# Side-chain swaps in a minibinder against a PspA/IM30 family protein

The target is a PspA/IM30 family protein from Lentisphaerota, possibly a single domain of it.

Target sequence: MKSAFELAMERLGGNIRQYSDEQKEQLAEVDRLYESKIAQAKFAAADRLKKASNDSAQQEQIQNDLAVELRSLEEQRERKKEELRKQFNG

Starting binder sequence: MSAKAIQRTVAEIILTALEDPANDSHEKLRRAMRARARELVPEPDDLDIAMDLIRKFLEGVSREPVATLKEDAKRMRARLAQ

Structure prediction before any mutation:
Amino acid sequence: MKSAFELAMERLGGNIRQYSDEQKEQLAEVDRLYESKIAQAKFAAADRLKKASNDSAQQEQIQNDLAVELRSLEEQRERKKEELRKQFNG
Amino acid sequence: MSAKAIQRTVAEIILTALEDPANDSHEKLRRAMRARARELVPEPDDLDIAMDLIRKFLEGVSREPVATLKEDAKRMRARLAQ
């Protein structure tokens, strides 16, 4: 009897269906949306850092806040793409 | 990348993530596998395929304890090295 691990590894070797051009564009649209959100977050943090010159504790807080926000945006991007990939592959 | 190259790359990502003692939860495994795929698969279309393969693998083993998966990975590595 094959374990769940063995069955899951075997499924990797099955046929891979390529995404259609329309499906690729939907995935790319998500990437572009979140790249824009990431750029906006970085710009806002840079502005906050300028205003916090000479306050190293505030600068550290701003950098930590940005790192948390970027991680959240990446997770949101991946969740949306995962939802699309599930719809495409069923 | 060819379909076979993507499949081989994902298999290696999975085994390597399971071999790392720091990956001791399903969430840590998911993060490690995704991070490694982004490093190894730069073409966006290929990466989307690799991410879907990782998702399907993790769904297929989602009820298994991580320790069990790590033992399964060791057995597979031993078999492949025969």

All structures and binding changes described here are computational predictions, not experimental observations.

## The middle of binder helix 3 and the face of helix 1

The first variant is D52K. Binder Asp52, in helix 3, lies against target Arg85 and hydrogen bonds to target Asn89. The variant is predicted to bind worse than the starting design, which remains the running best. Lys52 finds no lasting partner, the binder shifts, and binder Asp48 loses its contacts with target Leu27, Lys81 and Arg85. A positive charge probably suits this basic patch poorly.

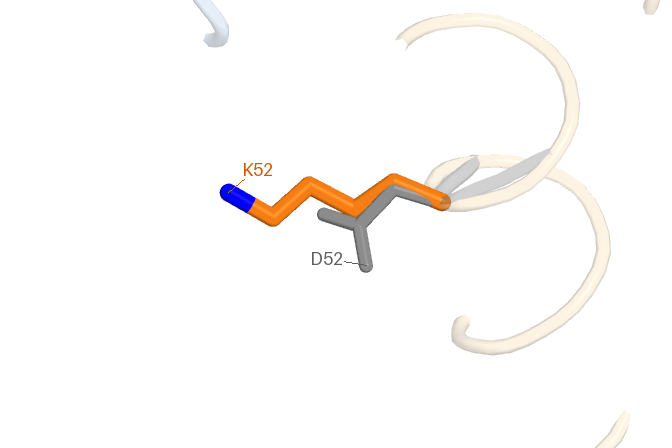
D52K with the old binder overlaid on the new pose, the old side chain gray and the new one orange; target residues, blue in the close-ups, are too distant to be drawn here. These views use one predicted model apiece and draw its polar contacts as dashes; a bond that most other predictions lack is treated as absent in the text.

Next comes I14L+R31K. Binder Ile14, in helix 1, rests on target Met9 and Leu12, while binder Arg31, in helix 2, has no stable contact. Predicted binding is about the same, and neither swap is kept. Leu14 only grazes those target residues, Lys31 stays unengaged, and binder Leu18 leaves target Phe5. Close packing at position 14 seems dispensable.

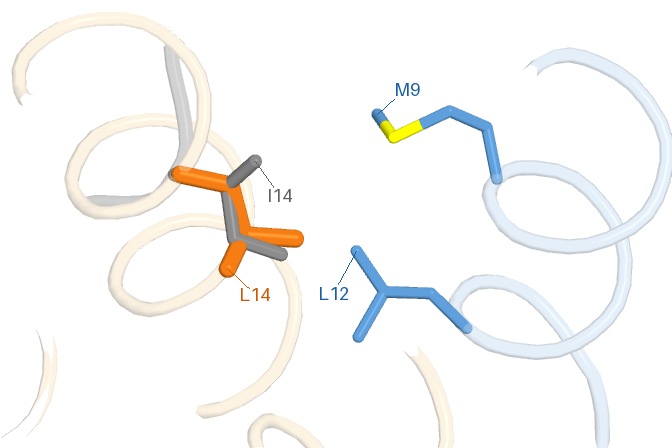
I14L beside target Met9 and Leu12.

D52A trims the binder aspartate that meets target Arg85 and Asn89 to a methyl group. This variant is predicted to bind far worse and is dropped. Ala52 holds neither partner. Binder Gln7, Asp48 and Arg55 also lose contacts, although binder Ala73 reaches target Phe5. Since alanine adds no positive charge, the loss of the carboxylate likely matters in both swaps at this position.

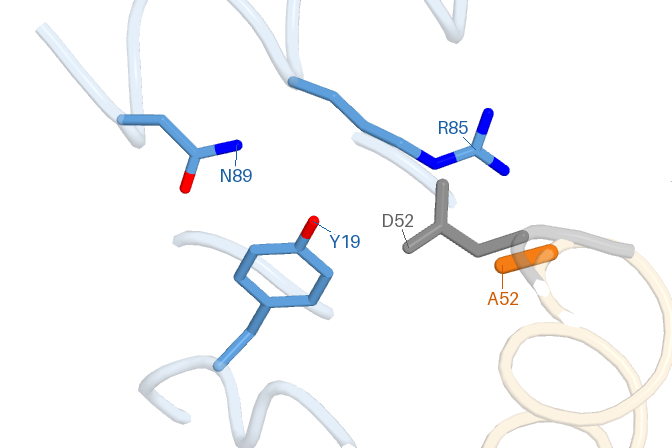
D52A with target Tyr19, Arg85 and Asn89.

## The start of binder helix 3

D48T replaces binder Asp48, which touches target Leu27 and forms salt bridges with target Lys81 and Arg85. The prediction is for worse binding, so aspartate stays. Thr48 makes no persistent contact, the pose moves, and hydrogen bonds to target Gly14 and Asn89 disappear. A neutral threonine cannot form salt bridges, which may be what holds this helix in register.

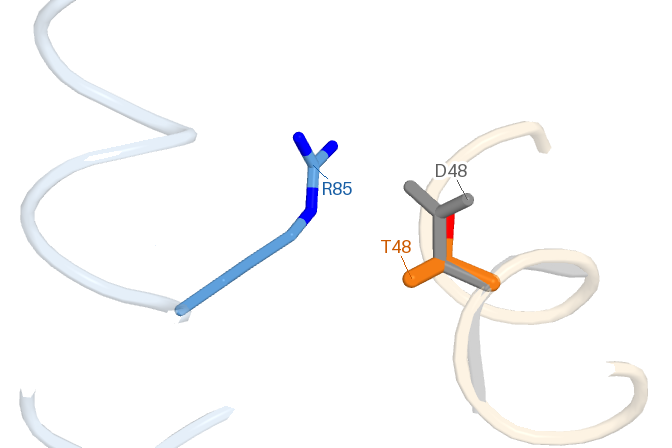
D48T near target Arg85, with the old binder overlaid on the new pose.

One residue along, I49P changes a binder side chain that sits against target Ile16 and Tyr19. The variant is predicted to bind about as well as the running best and is not adopted. Pro49 keeps both partners, and target Ile16 now touches binder Ile6 instead of Gln7. The proline ring offers a nonpolar surface, and its place early in the helix probably limits the usual cost to the backbone.

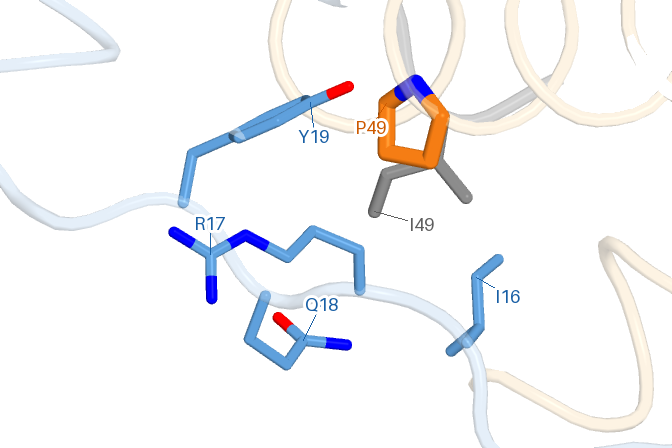
I49P with target Ile16, Arg17, Gln18 and Tyr19.

## Around the target's N-terminal helix

M76H alters binder helix 4, where Met76 contacts target Phe5 and Met9. It is predicted to bind better and becomes the running best. His76 retains both contacts, and binder Ala73 now meets target Phe5. The compact ring may let helix 4 settle more snugly, though the contacts do not establish a specific need for histidine.

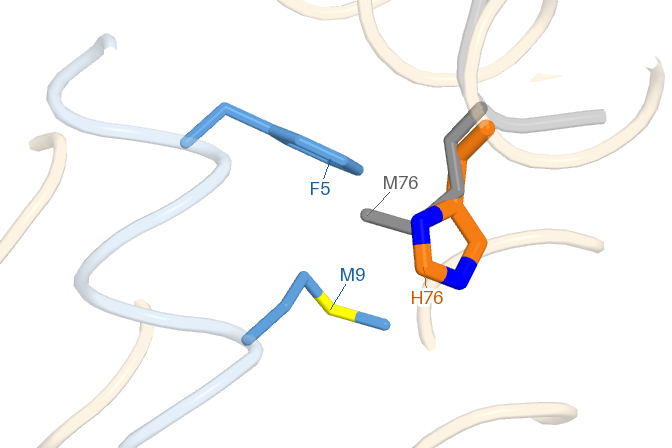
M76H beside target Phe5 and Met9.

With His76 in place, K56Q changes a helix 3 lysine that only brushes target Arg11 and Asn89. Predicted binding hardly moves, and Lys56 is retained. Gln56 stays at the fringe of target Asn89, while a salt bridge between binder Arg79 and target Glu6 is lost. The charge at this peripheral position seems to contribute little.

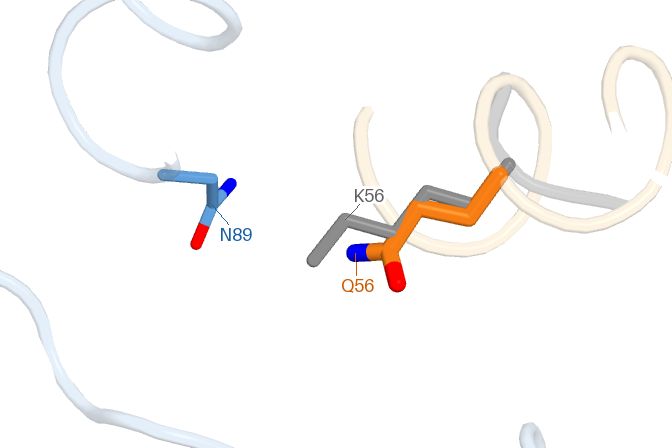
K56Q near target Asn89.

E64Q+H76Q changes binder Glu64, a loop residue against target Ala4, and binder His76, against target Phe5 and Met9. The pair is predicted to bind about equally well and is not carried forward. Gln64 still meets target Ala4, Gln76 keeps only target Phe5, and binder Ala73 loses its contact. Unless the swaps offset each other, neither the histidine ring nor the Ala73 contact fully explains the earlier gain.

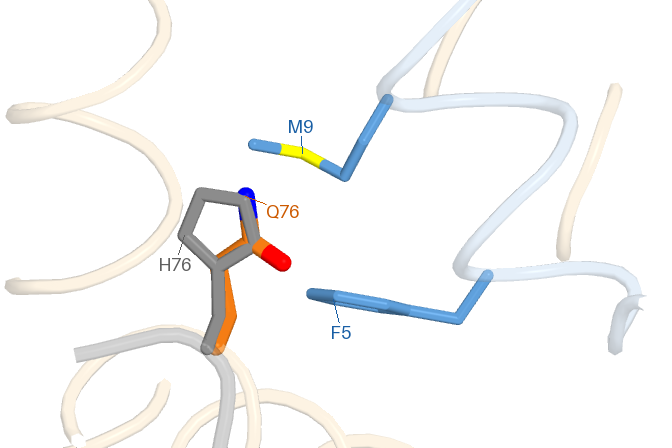
H76Q with target Phe5 and Met9.

Both swaps in L53V+V61D fall in binder helix 3. Leu53 leans on target Leu12, and Val61 lies just within reach of target Ala4, Phe5 and Ala8. The variant is predicted to bind far worse and is discarded. No reliable binding arrangement emerges, so its contacts cannot be read. Shortening the leucine could leave a gap, and an aspartate beside nonpolar residues could be costly to strip of water, but the effects are not separated.

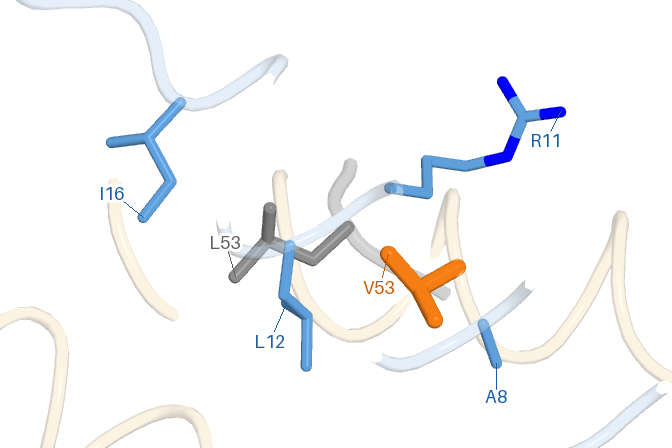
L53V with target Ala8, Arg11, Leu12 and Ile16.

## The target's charged helices and the edge of Phe5

M51H replaces a binder helix 3 methionine that lies along target Arg85. Binding is predicted to be far worse, so Met51 remains. His51 makes only glancing contact with that arginine, binder Ile49 loses target Tyr19, and the charge pairings around target Glu82 rearrange. A flexible methionine probably follows the arginine's long side chain better than a rigid, polar ring can. The same exchange helps at position 76, so its value depends on the surroundings.

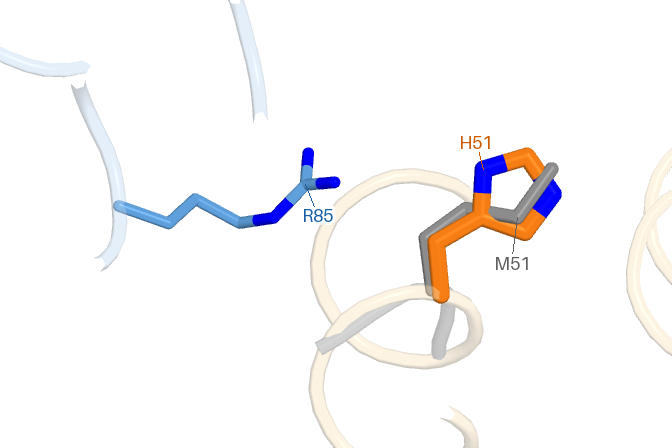
M51H beside target Arg85.

D45W+R55W puts tryptophans into binder helix 3, where Asp45 touches target Lys24 and Arg55 lies across target Glu82 and Lys86. This variant is predicted to bind far worse and is set aside. The tryptophans keep those neighbors, and Trp55 even hydrogen bonds to target Glu82. However, binder Arg30 loses its salt bridge to that glutamate, and binder Asp48 leaves target Leu27 and lies near the like-charged target Asp31. The added bulk may disturb the surrounding charge network, though neither swap can be blamed alone.

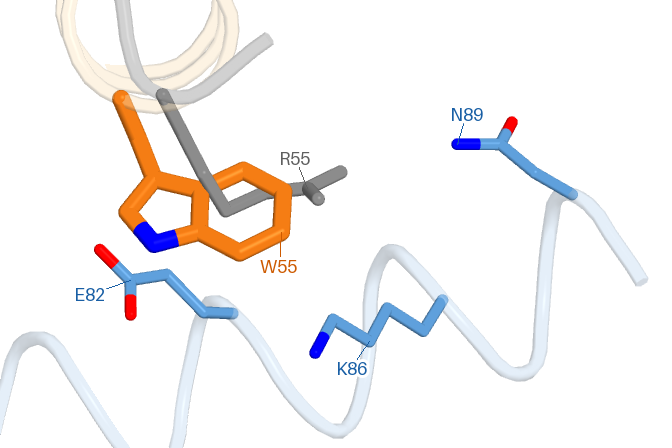
R55W with target Glu82, Lys86 and Asn89.

R34K+A73V spans binder helices 2 and 4. Arg34 forms a salt bridge with target Glu78 but also sits near the positive target Arg85, while Ala73 touches target Phe5. The combination is predicted to bind better, and both swaps join the running best. Lys34 lightly touches target Glu82, Val73 stays on target Phe5, and binder Ile14 and His76 loosen from target Met9. Relief of charge repulsion, a larger nonpolar surface against the phenylalanine, or both could account for the gain.

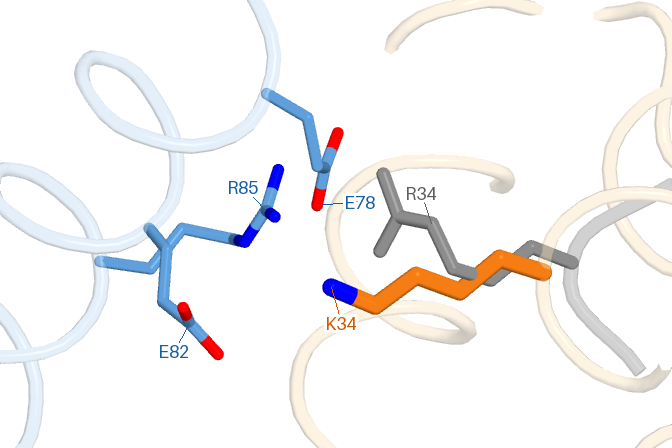
R34K with target Glu78, Glu82 and Arg85.

In D45N+D52M+V73I, the outgoing binder residues are Asp45, salt-bridged to target Lys24; Asp52, engaged with target Arg85 and Asn89; and Val73, against target Phe5. Far worse binding is predicted, and none of the swaps is kept. The complex is too uncertain to assign new contacts. Removing Asp52 is a plausible cause, given the single swaps there, but the other changes may contribute.

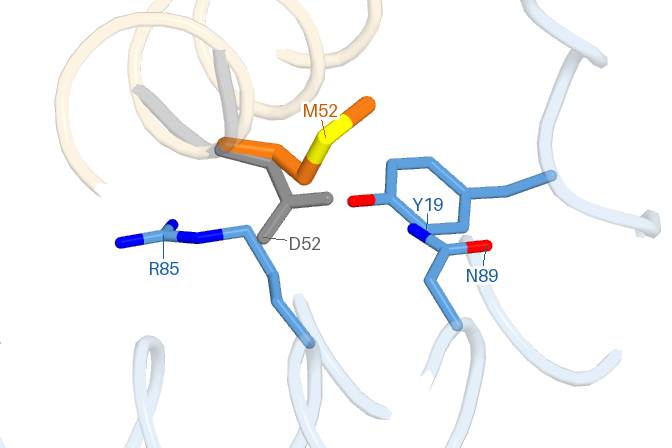
D52M with target Tyr19, Arg85 and Asn89, the variant overlaid on the earlier design's pose.

E59A removes a binder helix 3 glutamate that now only skims target Lys86. The variant is predicted to bind worse, leaving the running best unchanged. Ala59 has no regular partner and nothing else changes, so the contacts explain little. Longer-range attraction to the lysine may matter, as the two form a salt bridge in the starting design.

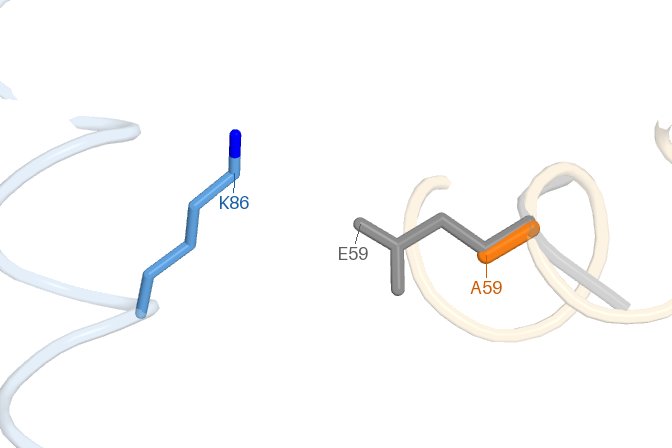
E59A near target Lys86.

## The target's Ile16 loop, Lys24 and Glu82

A3D+I14V+D45N changes binder helices 1 and 3. Ala3 rests on target Ile16, Ile14 is by now only loosely in touch with target Met9 and Leu12, and Asp45 pairs with target Lys24. This variant is predicted to bind better, and all its swaps are carried forward. Asp3 keeps target Ile16 and adds a hydrogen bond to target Gln18. Val14 grazes target Met9, and Asn45 stays against target Lys24 without the salt bridge. The new hydrogen bond is a plausible source of the gain, but no variant isolates it.

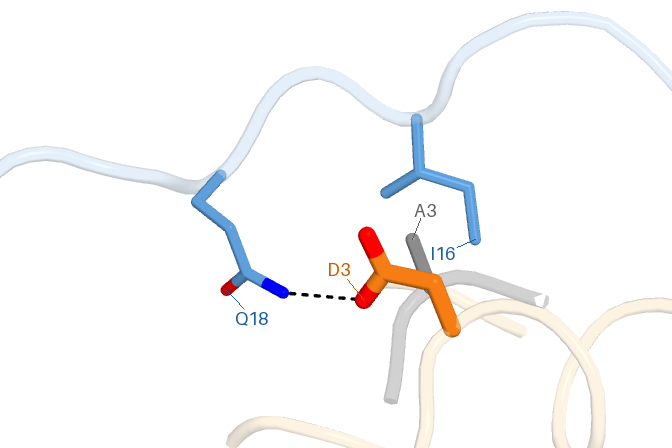
A3D with target Ile16 and Gln18.

K34R+N45E+R55D acts on binder helices 2 and 3. Lys34 now forms salt bridges with target Glu78 and Glu82, Asn45 touches target Lys24, and Arg55 lies against target Glu82 and Lys86. It is predicted to bind far worse and is rejected. Arg34 lacks the salt bridges and again approaches target Arg85, while Glu45 scarcely reaches target Lys24. Asp55 sits near the negative target Glu82 and pairs with target Arg85, which loses its salt bridge to binder Asp48 and its packing with binder Asp52. Repulsion and competition for that arginine probably outweigh the new pairing, although each swap's share is unknown.

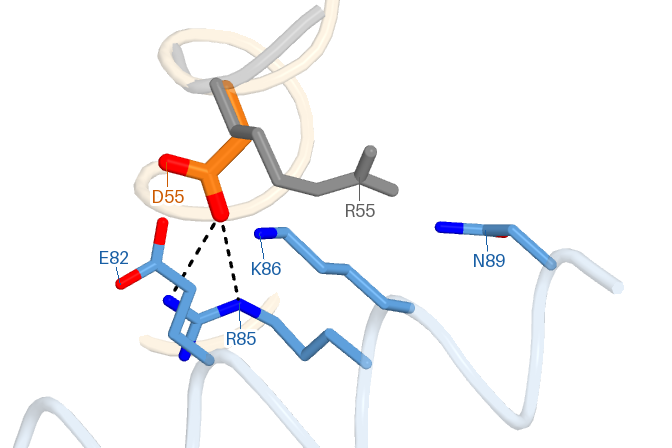
R55D with target Glu82, Arg85, Lys86 and Asn89.

## The whole interface

The best design overall carries A3D+I14V+R34K+D45N+A73V+M76H. It is predicted to bind far better than the start, and its interface is modelled with confidence.

Final binder sequence: MSDKAIQRTVAEIVLTALEDPANDSHEKLRRAMKARARELVPEPNDLDIAMDLIRKFLEGVSREPVATLKEDVKRHRARLAQ

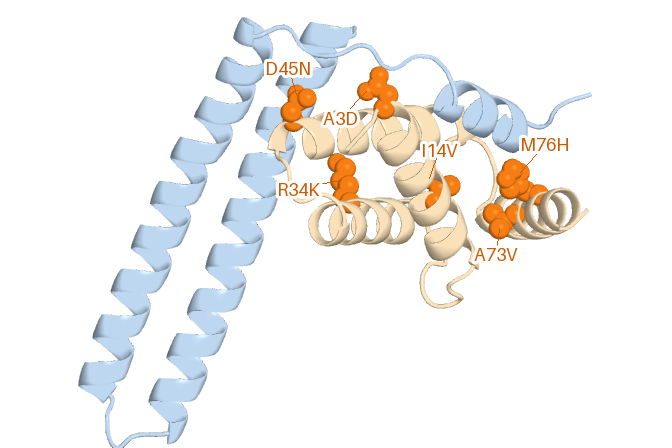
The final complex, with the target pale blue, the binder pale orange and side chains that differ from the start as orange spheres.

Against the target's basic patch of Lys81, Arg85 and Lys86, the predictions favor binder aspartates at 48 and 52, a flexible methionine at 51 and a glutamate at 59. Single swaps support each of these. Binder Lys34 and Arg55 appear to suit target Glu78 and Glu82, though that evidence comes from combined swaps.

Against target Phe5, Ala8, Met9 and Leu12, the favored design presents a nonpolar face of binder Val10, Leu15, Leu53, Phe57, Leu69 and Val73, much of it never varied. Histidine is preferred to methionine at binder position 76. Along the target's loop, binder Gln7 hydrogen bonds to the backbone and binder Asp3 to target Gln18. Binder positions 14, 31, 49, 56 and 64 appear tolerant of the swaps tried, and 45 can accept a neutral amide.

The predictions disfavor removing binder Asp48, Asp52 or Glu59, or placing histidine at 51. With less certainty about the individual swaps, they also disfavor tryptophans at 45 and 55, an acid at 55, and a shorter side chain at 53 combined with a charge at 61.